# Side-chain edits to a minibinder for a bacterial HTH cro/C1-type domain

The binder covers a patch of helices and connecting loops on its target, a bacterial HTH cro/C1-type domain-containing protein. The patch combines nonpolar side chains, including phenylalanine, valine and leucine, with exposed backbone groups and several charged residues.

Target sequence: MSMKNPPHPGLVVLGECIEPFGLSITDAATALGVTRNTLSELVNGKRGISPEMAVRLAKVFGGTEDGWLVQQAHYELAQVRRDQIKVRRLHVA

Starting minibinder, 87 residues: SVSESDLNEEEKAIVRKLFPRFLSMFRAWRRRKRAEMGSDSPEVVAEADALFFPIIARALRRKYPGLSKKQVRKIVELLFKLAEAAQ

Every statement about binding comes from a prediction, with structures and outcomes alike computed rather than measured.

In the starting model, the binder's first helix runs across target Phe21, Ala31, Val60 and Phe61, while its second helix follows the target from Glu19 to Asp27. Each candidate is made by editing the best binder so far, called the reference, and is compared with it.

## 1. R32L and K63Y

With R32L and K63Y, predicted binding deteriorates sharply relative to the reference. Binder Arg32, in the first helix, hydrogen-bonds to the backbone of target Thr30 and Ala31. Binder Lys63, in the second, bonds to the backbone of target Glu19 and lies against Pro20 and Phe21. The candidate gives up both flexible, positive donors and cannot be placed reliably on the target. The effects of the two edits are not separable here.

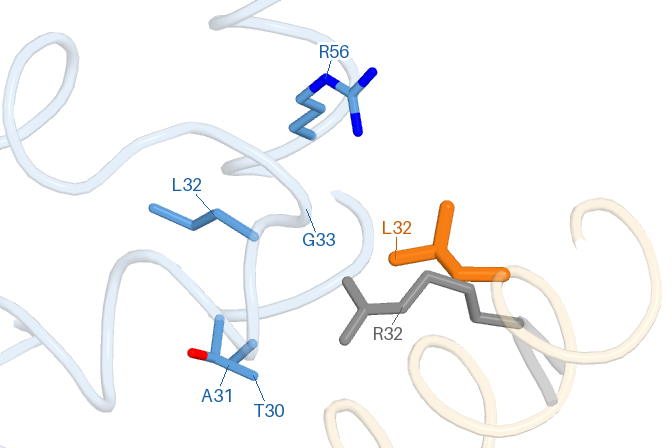
R32L near target Thr30, Ala31 and Leu32, with the old side chain in gray, the new one in orange and target residues in blue. The close-ups each come from a single predicted structure, whose polar contacts are dashed; only those that persist from model to model count as bonds in the text.

## 2. L60Y

The L60Y mutant is expected to bind far less avidly than the reference. Binder Leu60, in the second helix, rests against target Phe21, and with tyrosine there no dependable complex emerges. A larger ring with a polar hydroxyl probably fits poorly into this nonpolar contact.

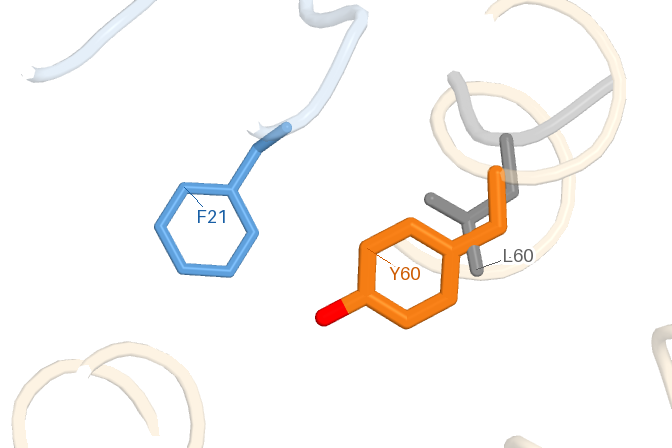
L60Y beside target Phe21.

## 3. F22L and I55V

F22L and I55V modify the binder together, and its predicted affinity falls steeply. Binder Phe22, in the first helix, touches target Phe21, and binder Ile55, in the second, touches target Asp27. Both replacements are smaller and may leave the packing incomplete, but the candidate's position on the target is uncertain and neither edit can be blamed individually.

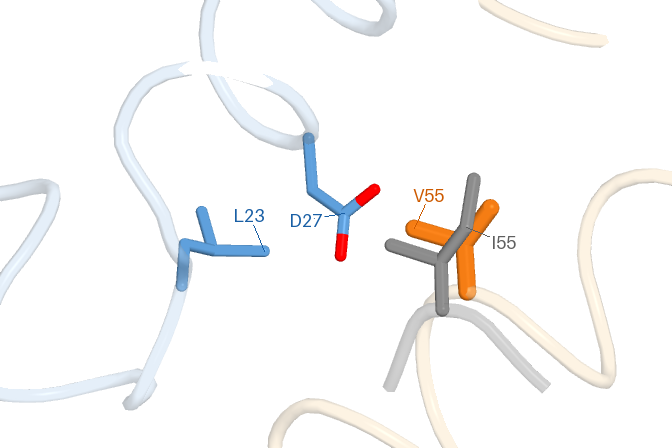
I55V with target Leu23 and Asp27.

## 4. K63Y

The binder with K63Y alone is a much weaker predicted hit than the reference. Binder Lys63 lays its chain along target Pro20 and Phe21 and hydrogen-bonds to the Glu19 backbone, whereas the tyrosine variant has no well-defined binding mode. A rigid, neutral ring may be unable to reproduce that arrangement. This edit could therefore explain the loss in candidate 1, leaving the effect of R32L unknown.

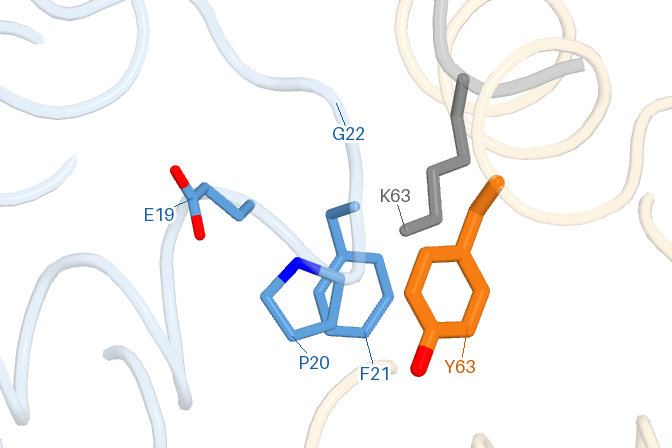
K63Y beside target Glu19, Pro20, Phe21 and Gly22.

## 5. A59D

With A59D, modelled binding deteriorates greatly. Binder Ala59, in the second helix, sits against the target loop at Gly22 and Leu23. The aspartate variant yields no trustworthy placement. A likely reason is that it brings extra bulk, and a charge that needs water, into a close approach between the chains.

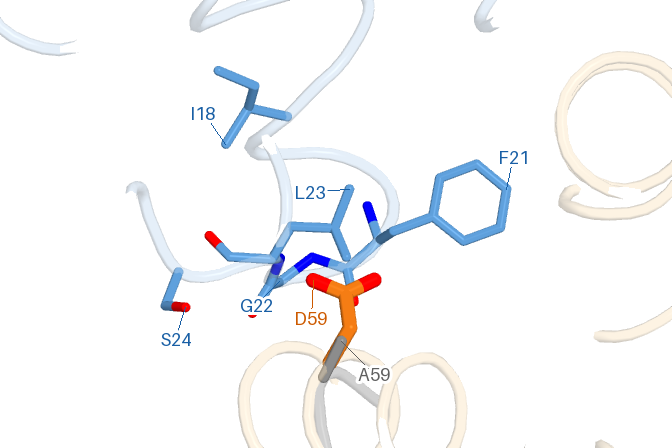
A59D laid onto the earlier design's pose, with target Ile18, Phe21, Gly22, Leu23 and Ser24.

## 6. W29F

The W29F mutant is predicted to bind far more avidly than the reference. In the first helix, binder Trp29 contacts target Thr30 and Ala31, and phenylalanine keeps only Ala31. Elsewhere, binder Met25 gains contact with target Leu23, binder Ile55 with target Thr30, and binder Ile56 with target Phe21. Binder Phe22 and Leu60 lose their packing with target Phe21, and binder Lys63 loses its bond to target Glu19.

The smaller ring may let the helices settle differently against the target. W29F is carried forward in the new reference.

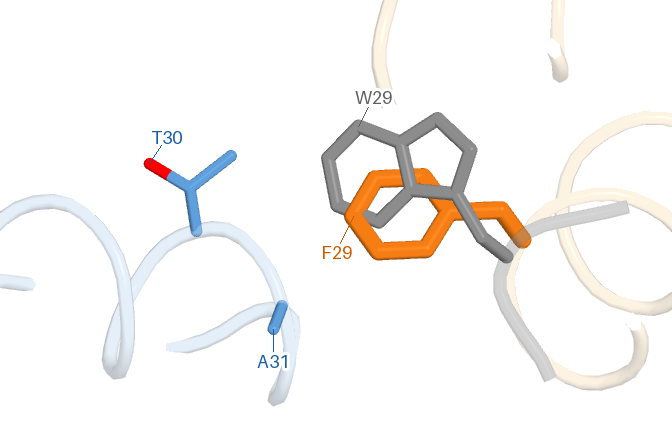
W29F beside target Thr30 and Ala31.

## 7. A59V

A59V modifies the new reference, and computed affinity falls sharply. The methyl group of binder Ala59 fits against target Gly22 and Leu23, but valine leaves the complex poorly defined. Because valine is uncharged, this result and that of A59D together suggest that the position has little room.

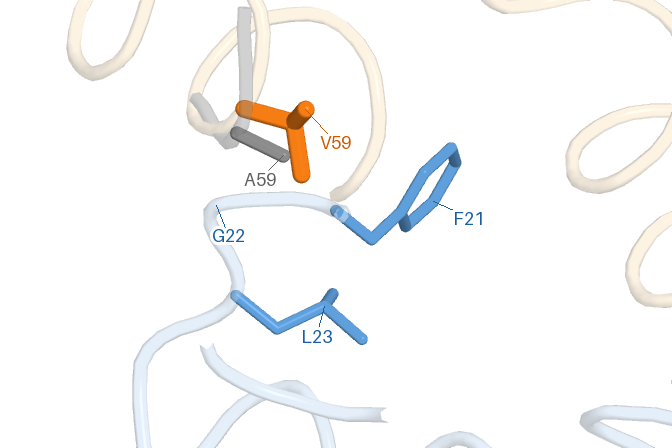
A59V with target Phe21, Gly22 and Leu23.

## 8. S24Q

The binder with S24Q is a predicted hit comparable to the reference. Binder Ser24, in the first helix, hydrogen-bonds to the backbone of target Lys59, Val60 and Gly62. Glutamine only grazes that segment, and the backbone bond between binder Met25 and target Val60 also disappears. These losses do not explain the unchanged outcome. The edit is not retained.

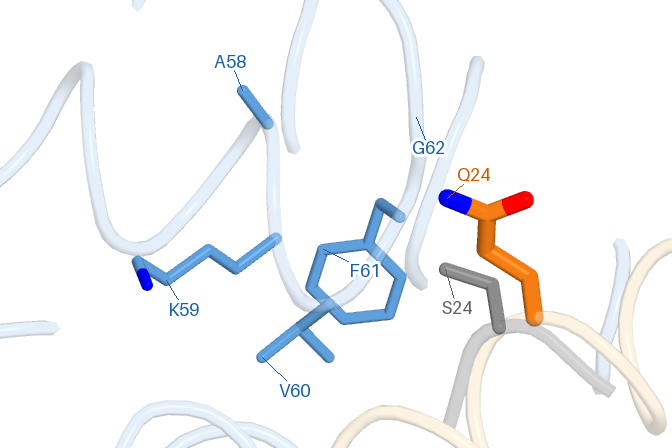
S24Q beside the target segment from Ala58 to Gly62.

## 9. A59G

With A59G, predicted binding improves. Binder Ala59 rests on target Gly22 and Leu23, while glycine makes only slight contact with that loop. Binder Leu18, Phe22 and Ser24 gain packing against target Pro20, Phe21 and Phe61, respectively, although binder Met25 loses target Leu23 and binder Ile55 loses target Thr30.

Removing the methyl group plausibly eases the approach to the loop, consistent with the losses from larger aspartate and valine. A59G joins W29F in the reference.

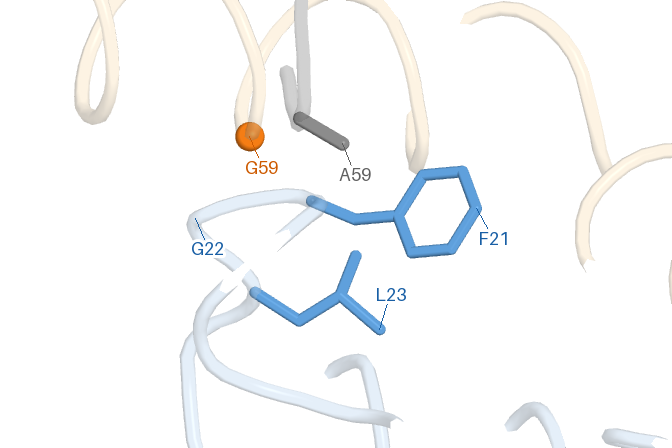
A59G with target Phe21, Gly22 and Leu23.

## 10. L60P

The L60P mutant is expected to bind much less avidly. In the current reference, binder Leu60 meets target Phe21 through both packing and a hydrogen bond between backbones. Proline merely brushes target Pro20, while binder Ala28 loses target Val60 and binder Arg32 loses its bond to target Ala31. Proline lacks an amide hydrogen and tends to distort helices, which could account for both the local and the distant changes.

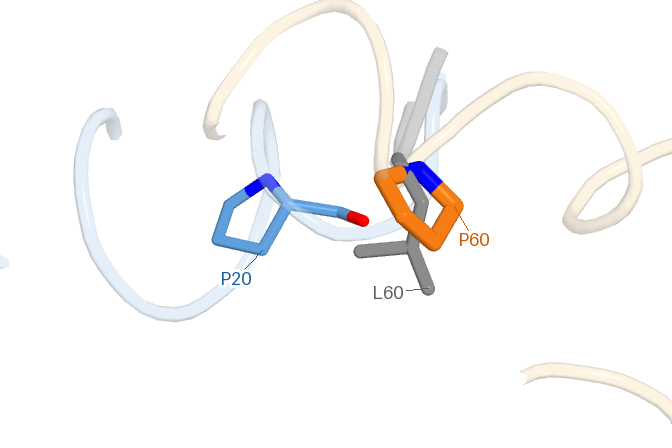
L60P near target Pro20, with the old binder laid onto the new pose.

## 11. M25Y

M25Y alters the first helix, and predicted affinity falls steeply. Binder Met25 nestles among target Phe21, Val60 and Phe61 and forms a backbone hydrogen bond with Val60. Tyrosine keeps both phenylalanine contacts and bonds to the backbone of target Cys17, but gives up Val60. Binder Arg21 also loses its hold on target Phe61. The site appears to suit a flexible nonpolar chain better than a rigid ring with a polar tip.

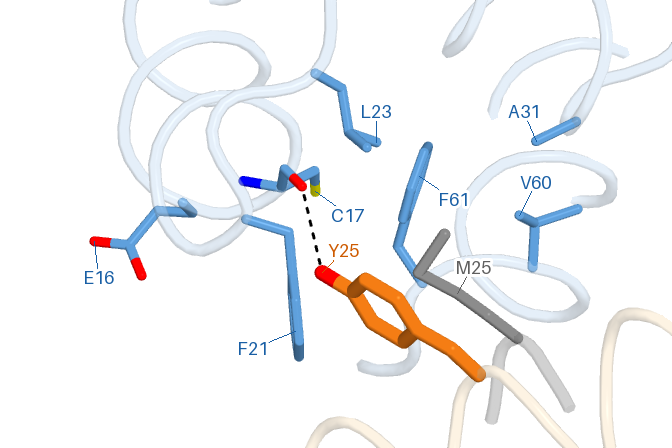
M25Y among target Cys17, Phe21, Val60 and Phe61.

## 12. R62Y

The binder with R62Y is computed to be about as strong a hit as the reference. Binder Arg62, in the second helix, hydrogen-bonds to the backbone of target Gly22, and tyrosine lies against the same residue instead. One kind of contact may compensate for the other. The reference keeps arginine.

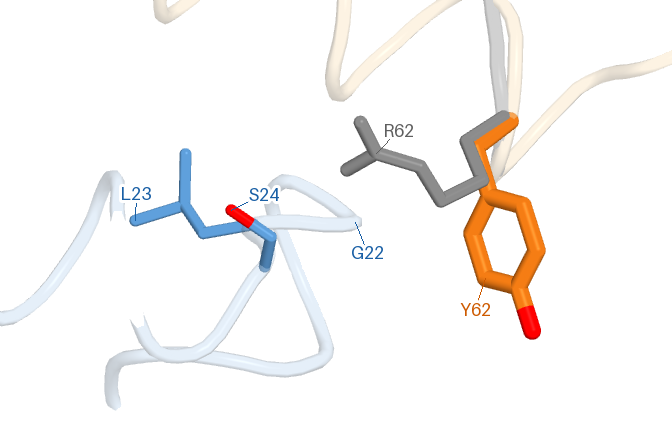
R62Y beside target Gly22, Leu23 and Ser24.

## 13. S24V and K63Y

With S24V and K63Y, predicted binding deteriorates greatly. Binder Val24 touches target Phe61 and Gly62 but lacks the serine's hydrogen bonds to the target backbone. Binder Tyr63 lies against target Glu19 and Pro20 without the lysine's bond to Glu19. The backbone bond between binder Leu60 and target Phe21 is lost as well. K63Y is damaging alone in candidate 4, so the result need not reflect any cost from valine.

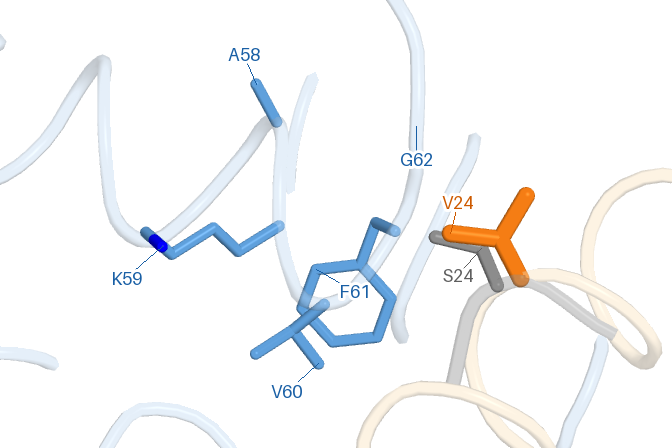
S24V with target Lys59, Val60, Phe61 and Gly62.

## 14. L18A

The L18A mutant is predicted to bind less avidly than the reference. Binder Leu18, in the first helix, covers target Pro20 and Phe21, whereas alanine reaches only Phe21. Binder Leu60 also loses its packing and backbone bond with target Phe21. Thinner coverage of this nonpolar spot probably outweighs the new contacts of binder Ile55 with target Thr30 and binder Arg62 with target Gly22.

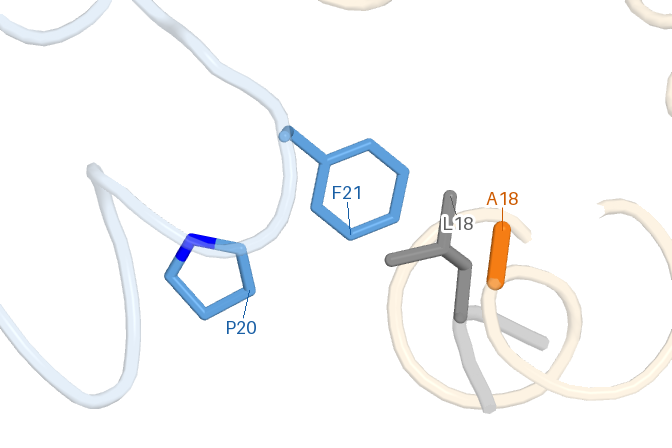
L18A beside target Pro20 and Phe21.

## 15. M25R

M25R modifies the binder, and modelled affinity drops sharply. Methionine occupies the hydrophobic site formed by target Phe21, Val60 and Phe61, while the arginine variant has no reliable bound arrangement. Burying a charge there is likely to be costly. Taken with M25Y, this suggests that the side chain must be nonpolar as well as flexible.

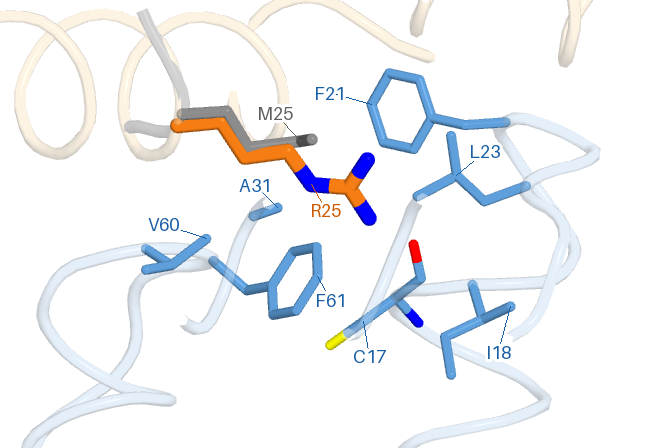
M25R laid onto the earlier design's pose, near target Phe21, Leu23, Val60 and Phe61.

## 16. R31E and F52L

The binder with R31E and F52L is a stronger predicted hit than the reference. Binder Arg31, in the first helix, hardly contacts target Lys59 and shares its positive charge. Glutamate forms a salt bridge with that lysine. Binder position 52, in the second helix, has no consistent target contact with either side chain. Elsewhere, binder Arg21 gains packing with target Glu16, and binder Leu60 loses packing with target Phe21.

The new charge pair is the most visible explanation, but neither edit is tested alone and F52L could act indirectly. Both are carried forward.

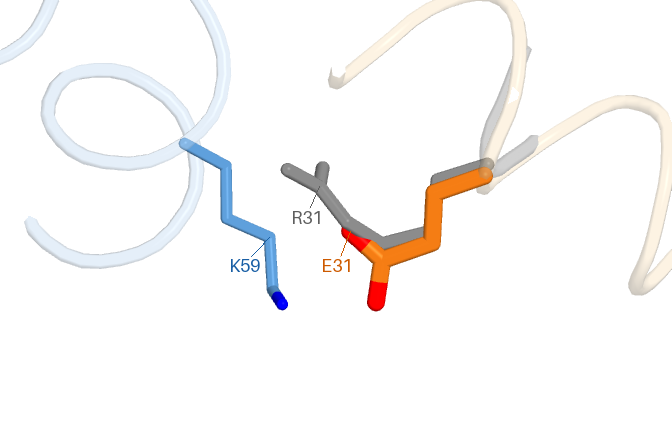
R31E beside target Lys59.

## 17. L18Y

With L18Y, computed binding is essentially unchanged. Tyrosine keeps the leucine's contact with target Phe21 and adds a hydrogen bond to that residue's backbone, but no longer covers target Pro20. Among other shifts, binder Lys17 gains a bond to the target Pro20 backbone, while binder Arg21 loses its salt bridge with target Glu16.

Gains and losses seem to balance. Together with L18A, this suggests that the position benefits from bulk but accepts different shapes. Leucine stays in the reference.

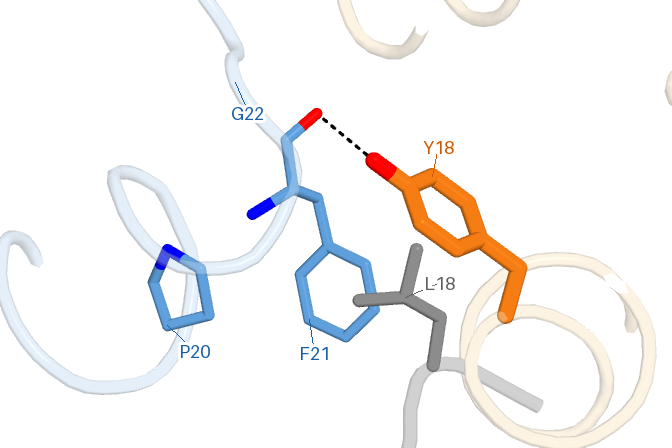
L18Y with target Pro20, Phe21 and Gly22.

## 18. M25Y

The M25Y mutant, now made in the reference carrying R31E and F52L, is expected to bind far less avidly. Tyrosine again bonds to the backbone of target Cys17 and touches Phe21 and Phe61, but loses the methionine's packing and backbone bond with target Val60. Binder Arg21 again loses its bond to target Phe61. The recurrence supports a poor local fit, for which an added hydrogen bond does not compensate.

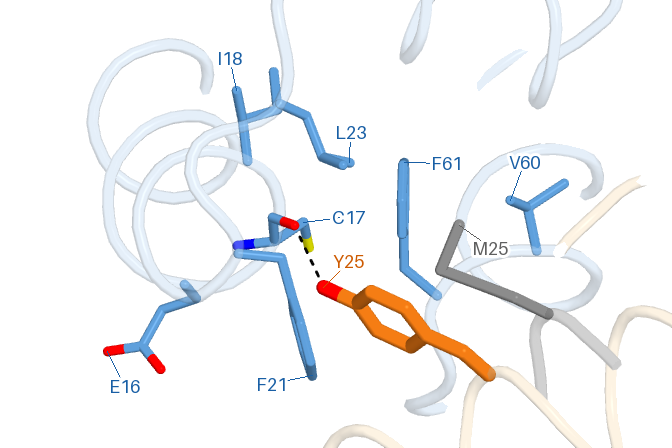
M25Y with target Cys17, Phe21, Val60 and Phe61.

## 19. R32I and R58E

R32I and R58E modify the binder together, and predicted affinity falls steeply. Binder Arg32 hydrogen-bonds to the backbone of target Thr30 and Ala31, and binder Arg58, in the second helix, forms a salt bridge with target Asp27. Neither replacement maintains contact with the target. An isoleucine side chain cannot donate hydrogen bonds, and glutamate would tend to repel aspartate, so either edit or both may be responsible.

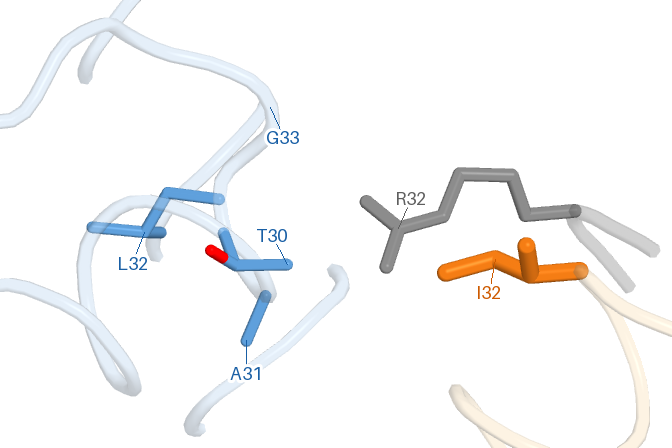
R32I near target Thr30, Ala31, Leu32 and Gly33.

## The final design and what the target favors

The best design overall is candidate 16, which carries W29F, R31E, F52L and A59G. Its interface is modelled with confidence, and it is predicted to bind far better than the start.

Final sequence: SVSESDLNEEEKAIVRKLFPRFLSMFRAFRERKRAEMGSDSPEVVAEADALLFPIIARGLRRKYPGLSKKQVRKIVELLFKLAEAAQ

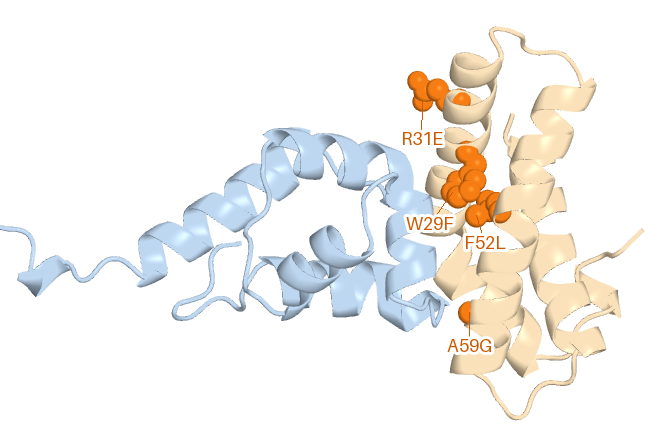
The final complex, with the target in pale blue, the binder in pale orange and side chains that differ from the start as orange spheres.

The predictions favor a nonpolar core around target Phe21, Val60 and Phe61. Binder Met25 contacts all three, supported by binder Leu18, Phe22 and Ile56 on target Phe21 and by binder Ala28 on target Val60. Among the side chains tried in the binder, position 25 does best with methionine, position 60 with leucine, and position 18 with something as large as leucine or tyrosine. Smaller residues are favored at binder position 29, where phenylalanine outperforms tryptophan, and at position 59, where glycine faces the target loop.

Around this core, the favored designs offer polar partners for the target's backbone and charges. Binder Arg21 and Arg32 bond to the target backbone, binder Arg58 pairs with target Asp27, and binder Glu31 pairs with target Lys59, although none of these contributions is isolated. Binder Lys63 is preferred to tyrosine beside target Pro20, while glutamine at binder position 24 and tyrosine at 62 are tolerated without predicted gain.

In the binder, the predictions disfavor tyrosine or arginine at 25, added bulk at 59, proline or tyrosine at 60, tyrosine at 63, shortening to alanine at 18, and the joint replacement of Arg32 and Arg58 by isoleucine and glutamate.